Scientist: The target is a DsrH family protein from Methanothrix: MGPVVFLVDSPPYSYERAFGALNAAAVCLPIGSAVALYADGVYLALADQRGHLAGLLYAYPEIDVFAHEPSMAERGLLSCDLLDRVEMLDDLEFVERIKSFRAMVVM

The starting binder is a nanobody, numbered sequentially along its chain: QVQLVESGGGLVQAGGSLRLSCAASGFTSSILAMGWYRQAPGKEREFVAAISIRGGNTYYADSVKGRFTISRDNAKNTVYLQMNSLKPEDTAVYYCAVLLLGGVTSLDDLVYWGQGTQVTVSS

Colleague: Every structure and binding effect discussed here is computed rather than measured.

Scientist: The first trial is L32F, in the binder's CDR1. How do you rate that mutation?

Colleague: Harmful to binding, by the prediction. L32 rests against the target's Y38, and with phenylalanine there is no reliable placement of the binder. Both side chains are hydrophobic, so the larger, rigid ring may be the wrong shape. The starting design remains the baseline.

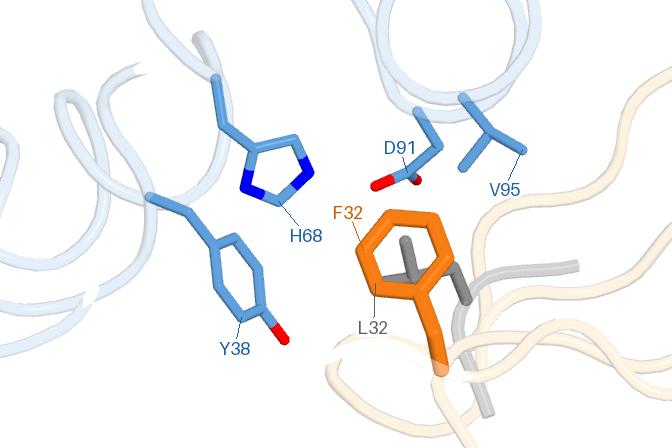
L32F near target Y38, H68, D91 and V95, with the old side chain gray, the new one orange and target residues blue. In every panel, a dashed line is a polar contact in that particular model; the text goes by what most predictions agree on, which may be fewer bonds.

Scientist: What's the likely effect of R54Y in CDR2 together with L99A in CDR3?

Colleague: A large predicted loss in binding. R54 forms a salt bridge with target E74, and L99 lies against target V95. Tyrosine has no positive charge and alanine offers little hydrophobic surface, so either could be responsible, though the variant's pose is too uncertain to tell. Neither is kept.

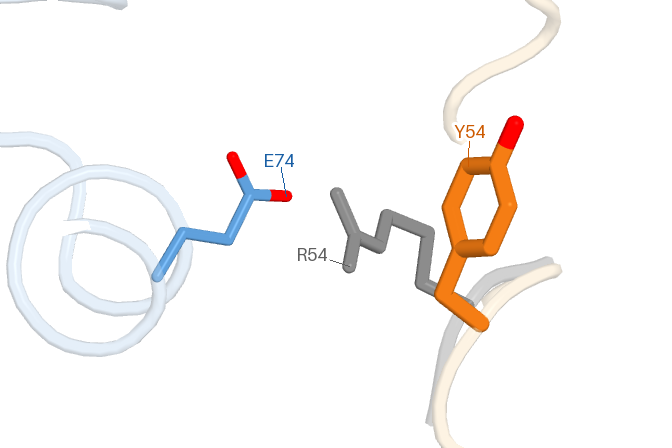
R54Y beside target E74, with the variant laid onto the earlier design's pose.

Scientist: Would you expect A33V with L99Y to loosen the binder's hold?

Colleague: No, the pair is predicted to tighten it. In CDR1, A33 has no lasting contact, whereas valine reaches target D91 and L92. Y99 keeps leucine's contact with target V95, leans on E96 and hydrogen bonds to E96 and K99. Its ring and hydroxyl seem suited to a spot where hydrophobic and charged residues meet. The binder's A50 also gains contact with target L92, while S52 trades packing for a hydrogen bond at target D91. Either mutation could drive the gain, and both enter the baseline.

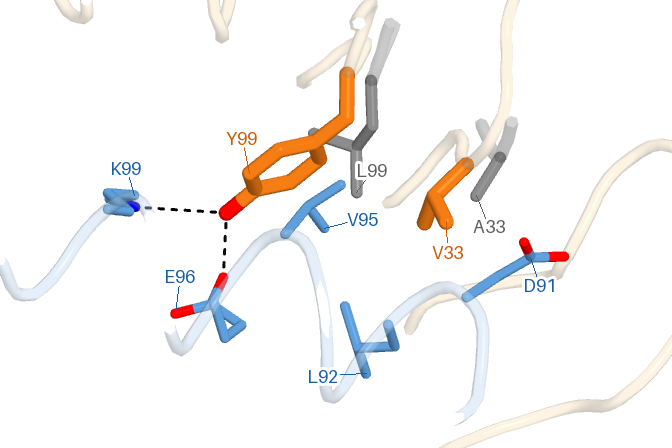
L99Y and A33V with target D91, L92, V95, E96 and K99.

Scientist: How does a variant with V33M, G102N, T105V and L107A stack up against that baseline?

Colleague: Behind it in predicted binding. In CDR3, L107 covers target I98, R102, A103 and M104. Alanine gives up that packing for contact with K99 and a backbone hydrogen bond to R102. M33 keeps valine's partners, N102 finds no steady one, and V105 only grazes the target. Hydrogen bonds to target D90 and E96 also disappear. Losing leucine's bulk is a plausible cause, but it isn't isolated. All four are dropped.

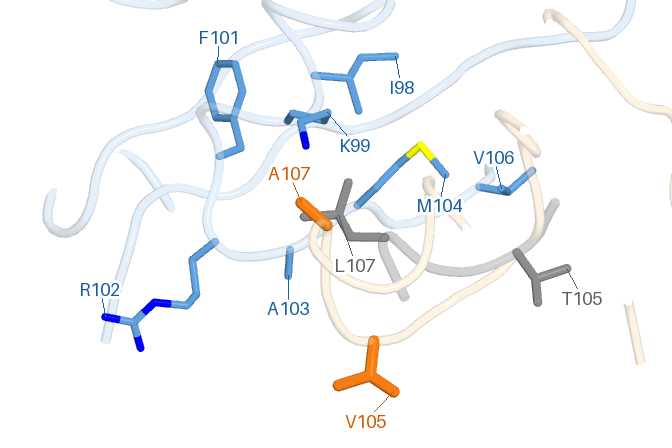
L107A and T105V with target I98, K99, R102, A103, M104 and V106.

Scientist: Does Y99I with T105V enhance binding?

Colleague: No, it reduces predicted binding. Isoleucine still meets target V95 but cannot make tyrosine's hydrogen bonds to E96 and K99, and the binder's L110 loses target I98. Position 105 skims target M104 and V106 with either side chain, so I suspect position 99 more. The baseline stays.

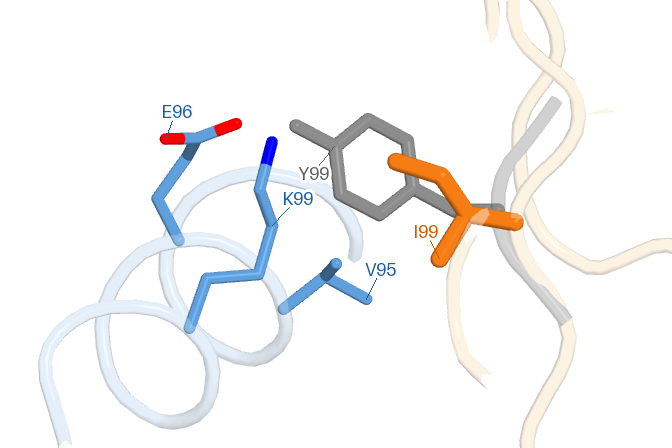
Y99I with target V95, E96 and K99.

Scientist: How do you rate S106I, in CDR3?

Colleague: Neutral, most likely, as predicted binding is about the same. Serine and isoleucine both just brush target M104, so the added hydrophobic surface apparently goes unused. The baseline keeps S106.

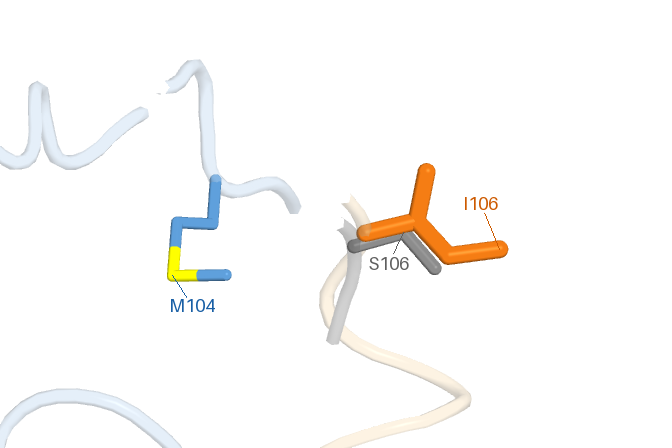
S106I beside target M104.

Scientist: What's the likely effect of combining L32F, S52D, Y99S and G102F?

Colleague: A large loss in computed binding, with no dependable pose. S52 hydrogen bonds to target D91, so aspartate would bring two negative charges together. Serine at 99 removes the ring lying on target V95 and E96. L32F was already unfavorable alone, and G102F adds bulk near target Y38. The causes can't be separated, and none of the four is kept.

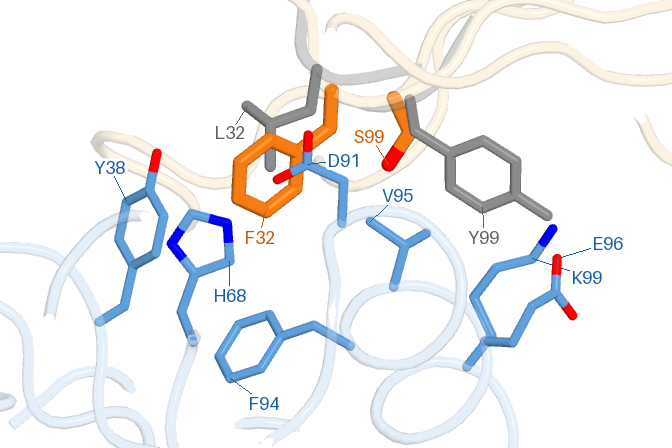
L32F and Y99S with target Y38, D91, V95, E96 and K99.

Scientist: Would you expect Y59F with Y99K to loosen the hold?

Colleague: Yes, the modelled hold is far looser, and the binder's placement becomes uncertain. Y59, in CDR2, sits against target D90 and L92, and phenylalanine lacks the hydroxyl for its hydrogen bond to D90. Lysine at 99 could in principle pair with target E96, but it sacrifices the ring and might be repelled by the target's own K99. Both tyrosines stay in the baseline.

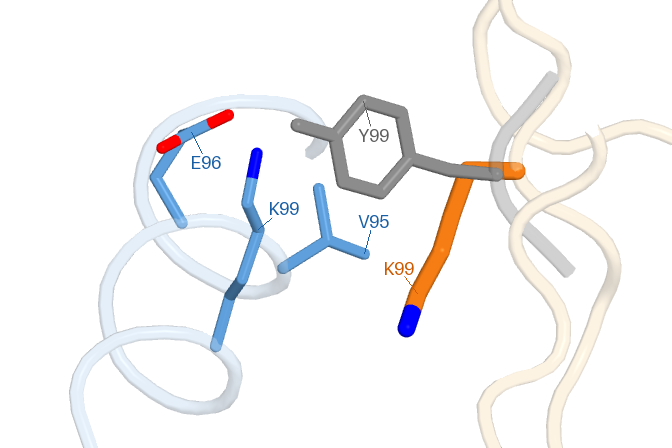
Y99K with target V95, E96 and K99, the variant laid onto the earlier design's pose.

Scientist: How does V104I, in CDR3, stack up against the baseline?

Colleague: Ahead of it in predicted binding. The binder's V104 hardly reaches the target's M104, while isoleucine, one carbon larger, settles against it. That suggests it fills a small hydrophobic gap. Elsewhere, S52 regains packing against target D91 and L107 picks up target F101. This mutation earns the credit alone and joins A33V and L99Y in the baseline.

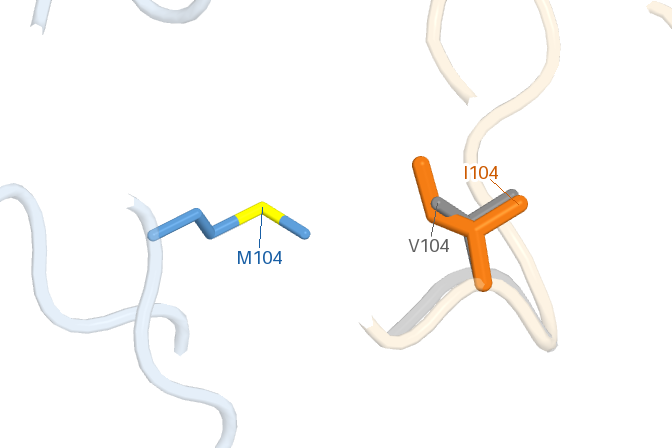
The binder's V104I beside the target's M104.

Scientist: Does L101W with V111T, both in CDR3, enhance binding?

Colleague: No, predicted binding falls sharply. L101 nestles among target L7, Y38, F94 and I98. Tryptophan touches the same residues, so the contacts alone don't explain the size of the loss, though its double ring may crowd the site. Threonine at 111 retains little of valine's contact with target K99, and Y99 stops packing against target E96. The pair is discarded.

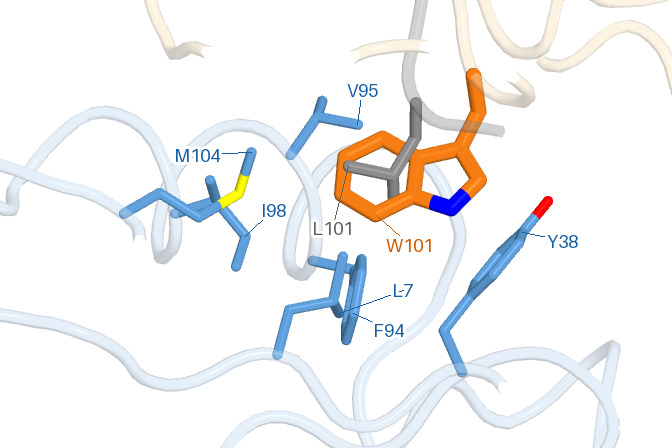
L101W among target L7, Y38, F94, V95, I98 and M104.

Scientist: How do you rate G55D, Y99F, L101M and G102W together?

Colleague: Beneficial, the prediction says. Flexible M101 keeps leucine's hydrophobic partners and adds target V95. G102 only grazes target Y38, whereas tryptophan lies against A39. F99 gives up the hydrogen bond to target E96 but packs against V95 and K99, so the hydroxyl looks dispensable in this setting. In CDR2, G55 has no steady contact, and aspartate lands near target D91, normally an unfavorable pairing of like charges.

Scientist: Does the rest of the interface shift?

Colleague: Yes. The binder's R54 moves its salt bridge from target E74 to D91, perhaps offsetting that repulsion, and meets P70. Framework W113 gains target K99, while L32 loses target Y38 and L107 loses target F101. No single mutation can be credited, and all four enter the baseline.

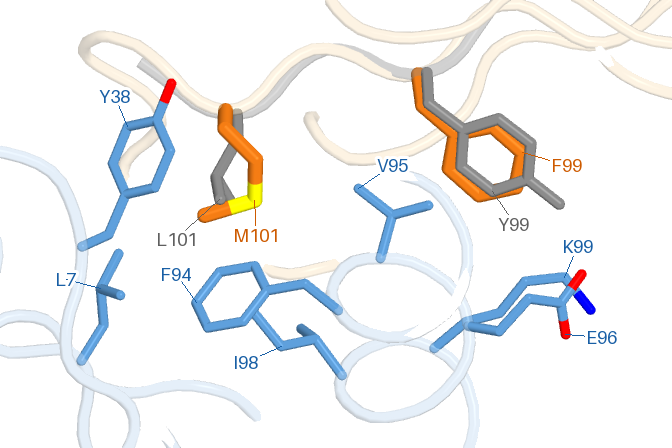
L101M and Y99F with target L7, Y38, F94, V95, E96, I98 and K99.

Scientist: What's the likely effect of R54I on its own?

Colleague: A large predicted loss in binding. Isoleucine is shorter and uncharged, so it cannot replace arginine's salt bridge to target D91, and it may miss P70 too. No convincing pose emerges. Together with the trial containing R54Y, this suggests a need for positive charge at that position. R54 stays.

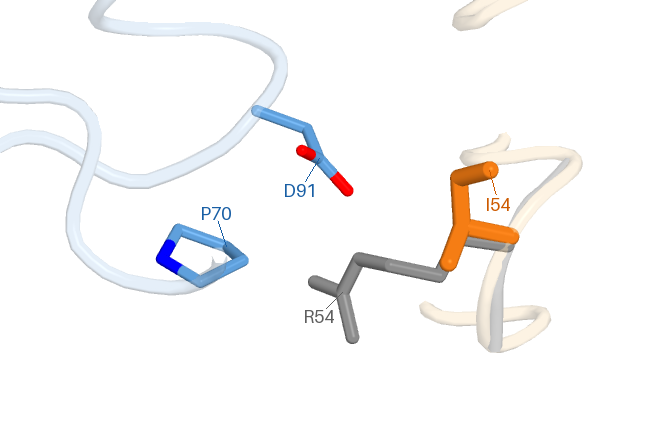
R54I with target P70 and D91, the variant laid onto the earlier design's pose.

Scientist: Would you expect L32T, Y59F, M101L and S106G to loosen the hold?

Colleague: Yes, they're predicted to loosen it greatly. The variant's contacts can't be trusted, so I can only reason from what is replaced. Threonine shortens the side chain now resting on target D91, F59 cannot hydrogen bond to target D90, and leucine at 101 may lose methionine's reach to target V95. S106 makes little contact, though glycine could make the loop floppier. The baseline is unchanged.

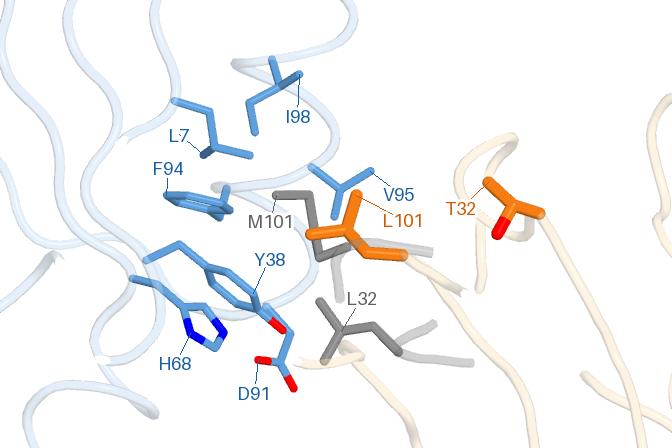
M101L and L32T with target L7, Y38, D91, F94, V95 and I98.

Scientist: How does a variant with V33Y, Y59I, M101L and I104M compare with the baseline?

Colleague: Far behind in computed binding, with no clear docking position. Tyrosine may be too big where V33 meets target D91 and L92, and I59 removes both a ring and the hydrogen bond to target D90. The other two mutations reshape CDR3's hydrophobic contacts, around target F94 and the target's M104. Any of them could contribute, and none carries forward.

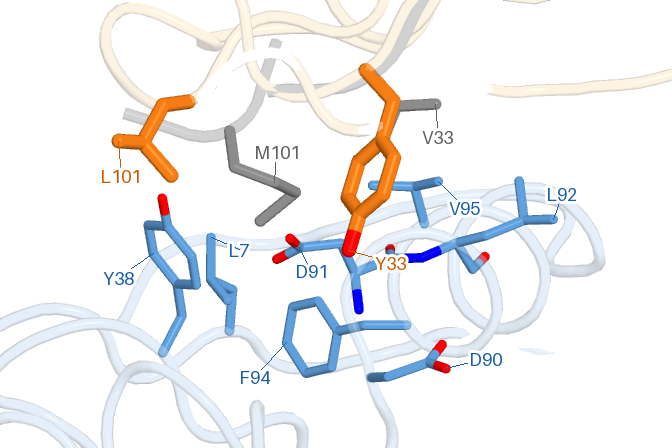
M101L and V33Y with target Y38, D90, D91, L92 and F94, the variant laid onto the earlier design's pose.

Scientist: Does the set S30D, V33A, M101L and W102G enhance binding?

Colleague: No, it greatly reduces predicted binding and leaves the pose unresolved. Three of these restore starting residues, trimming V33 where it meets target D91 and L92, replacing M101 in the hydrophobic patch, and removing the ring on target A39. Lost packing is a reasonable guess, since S30 has no stable contact to lose. The baseline holds.

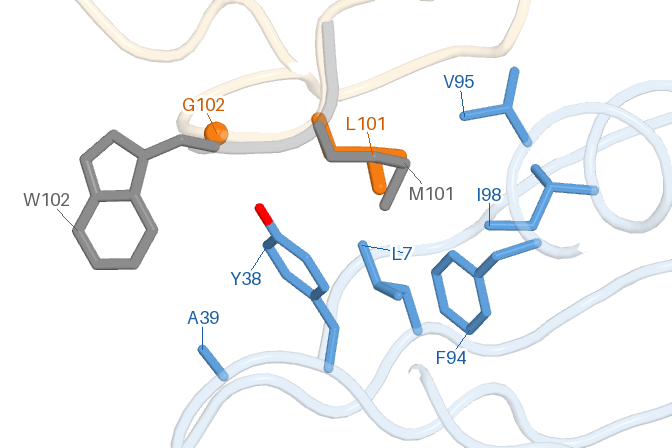
M101L and W102G with target L7, Y38, A39, F94, V95 and I98.

Scientist: How do you rate S30D alone?

Colleague: Neutral, going by predicted binding. Neither serine nor aspartate engages the target steadily from this CDR1 position. That points to the three reversions as the likelier source of the previous trial's loss. S30D isn't adopted.

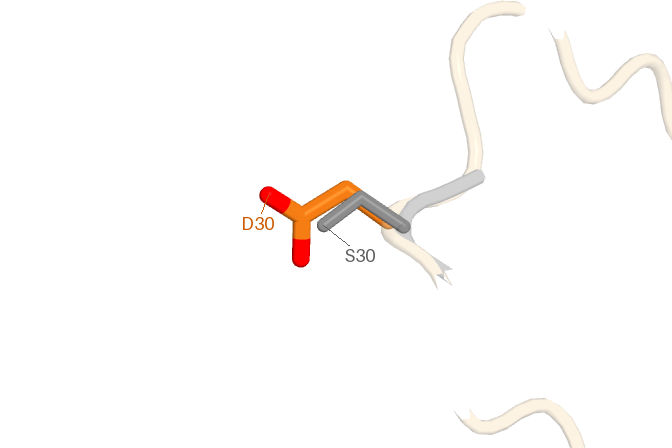
S30D, with no target residue close enough to be drawn.

Scientist: What's the likely effect of T105Q with L107Y?

Colleague: A predicted loss in binding. Y107 keeps contact with target A103 and M104 and hydrogen bonds to the backbone of K99 and F101, but gives up leucine's packing against I98 and R102. The binder's L110 also loses target V95, while Q105 merely skims target V106. The new hydrogen bonds may not repay the lost packing, although glutamine's part isn't isolated. Neither is kept.

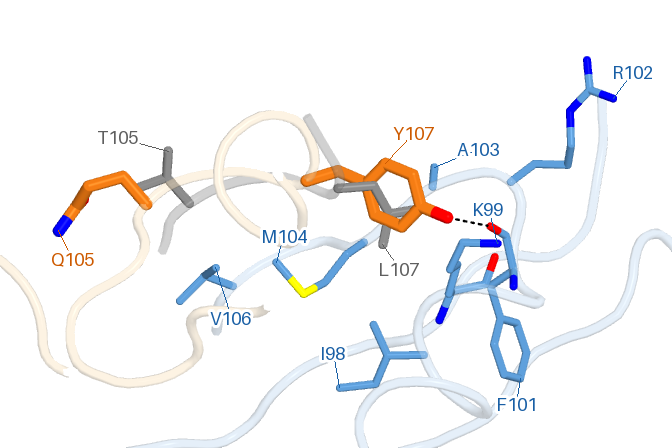
L107Y and T105Q with target I98, K99, F101, R102, A103, M104 and V106.

Scientist: Which design is best overall?

Colleague: The one carrying A33V, G55D, L99F, L101M, G102W and V104I relative to the start. It is predicted to bind far better than the starting design, with moderate confidence in the modelled interface. Its sequence is: QVQLVESGGGLVQAGGSLRLSCAASGFTSSILVMGWYRQAPGKEREFVAAISIRDGNTYYADSVKGRFTISRDNAKNTVYLQMNSLKPEDTAVYYCAVFLMWGITSLDDLVYWGQGTQVTVSS

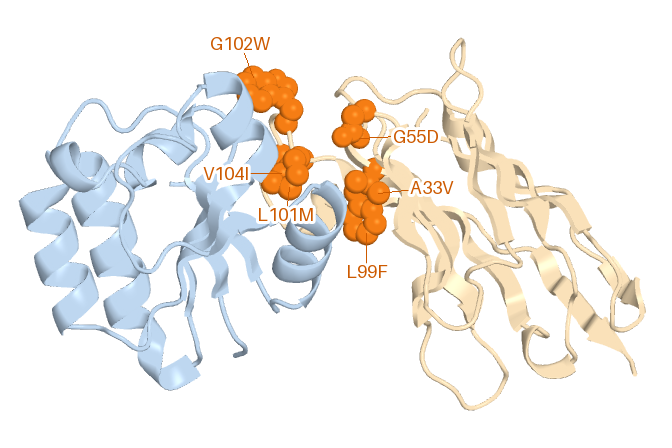
The whole final complex, target pale blue and binder pale orange, with side chains that differ from the start as orange spheres.

Scientist: So what does this target want from a binder?

Colleague: The predictions favor a hydrophobic CDR3 whose side chains fit closely. That means an aromatic ring at 99 over target V95, methionine at 101 among target L7, Y38, F94 and I98, and tryptophan at 102 on target A39. Isoleucine at 104 and leucine at 107 cover the target's M104 and its surroundings. Of these, only the gain from V104I is shown in isolation.

At the target's acidic D90 and D91, they favor arginine at binder position 54 and hydrogen bonds from S52 and Y59. The binder's V33, F47 and A50 gather around target L92, and framework Y37 hydrogen bonds to target E96. Binder positions 30 and 106 seem to offer little.

They disfavor losing the charge at 54 or putting phenylalanine at 32. Less certainly, because the mutations came in groups, they also disfavor removing the ring at 99 or the hydroxyl at 59, placing bulky aromatics at 33 or 101, and replacing L107 with alanine or tyrosine.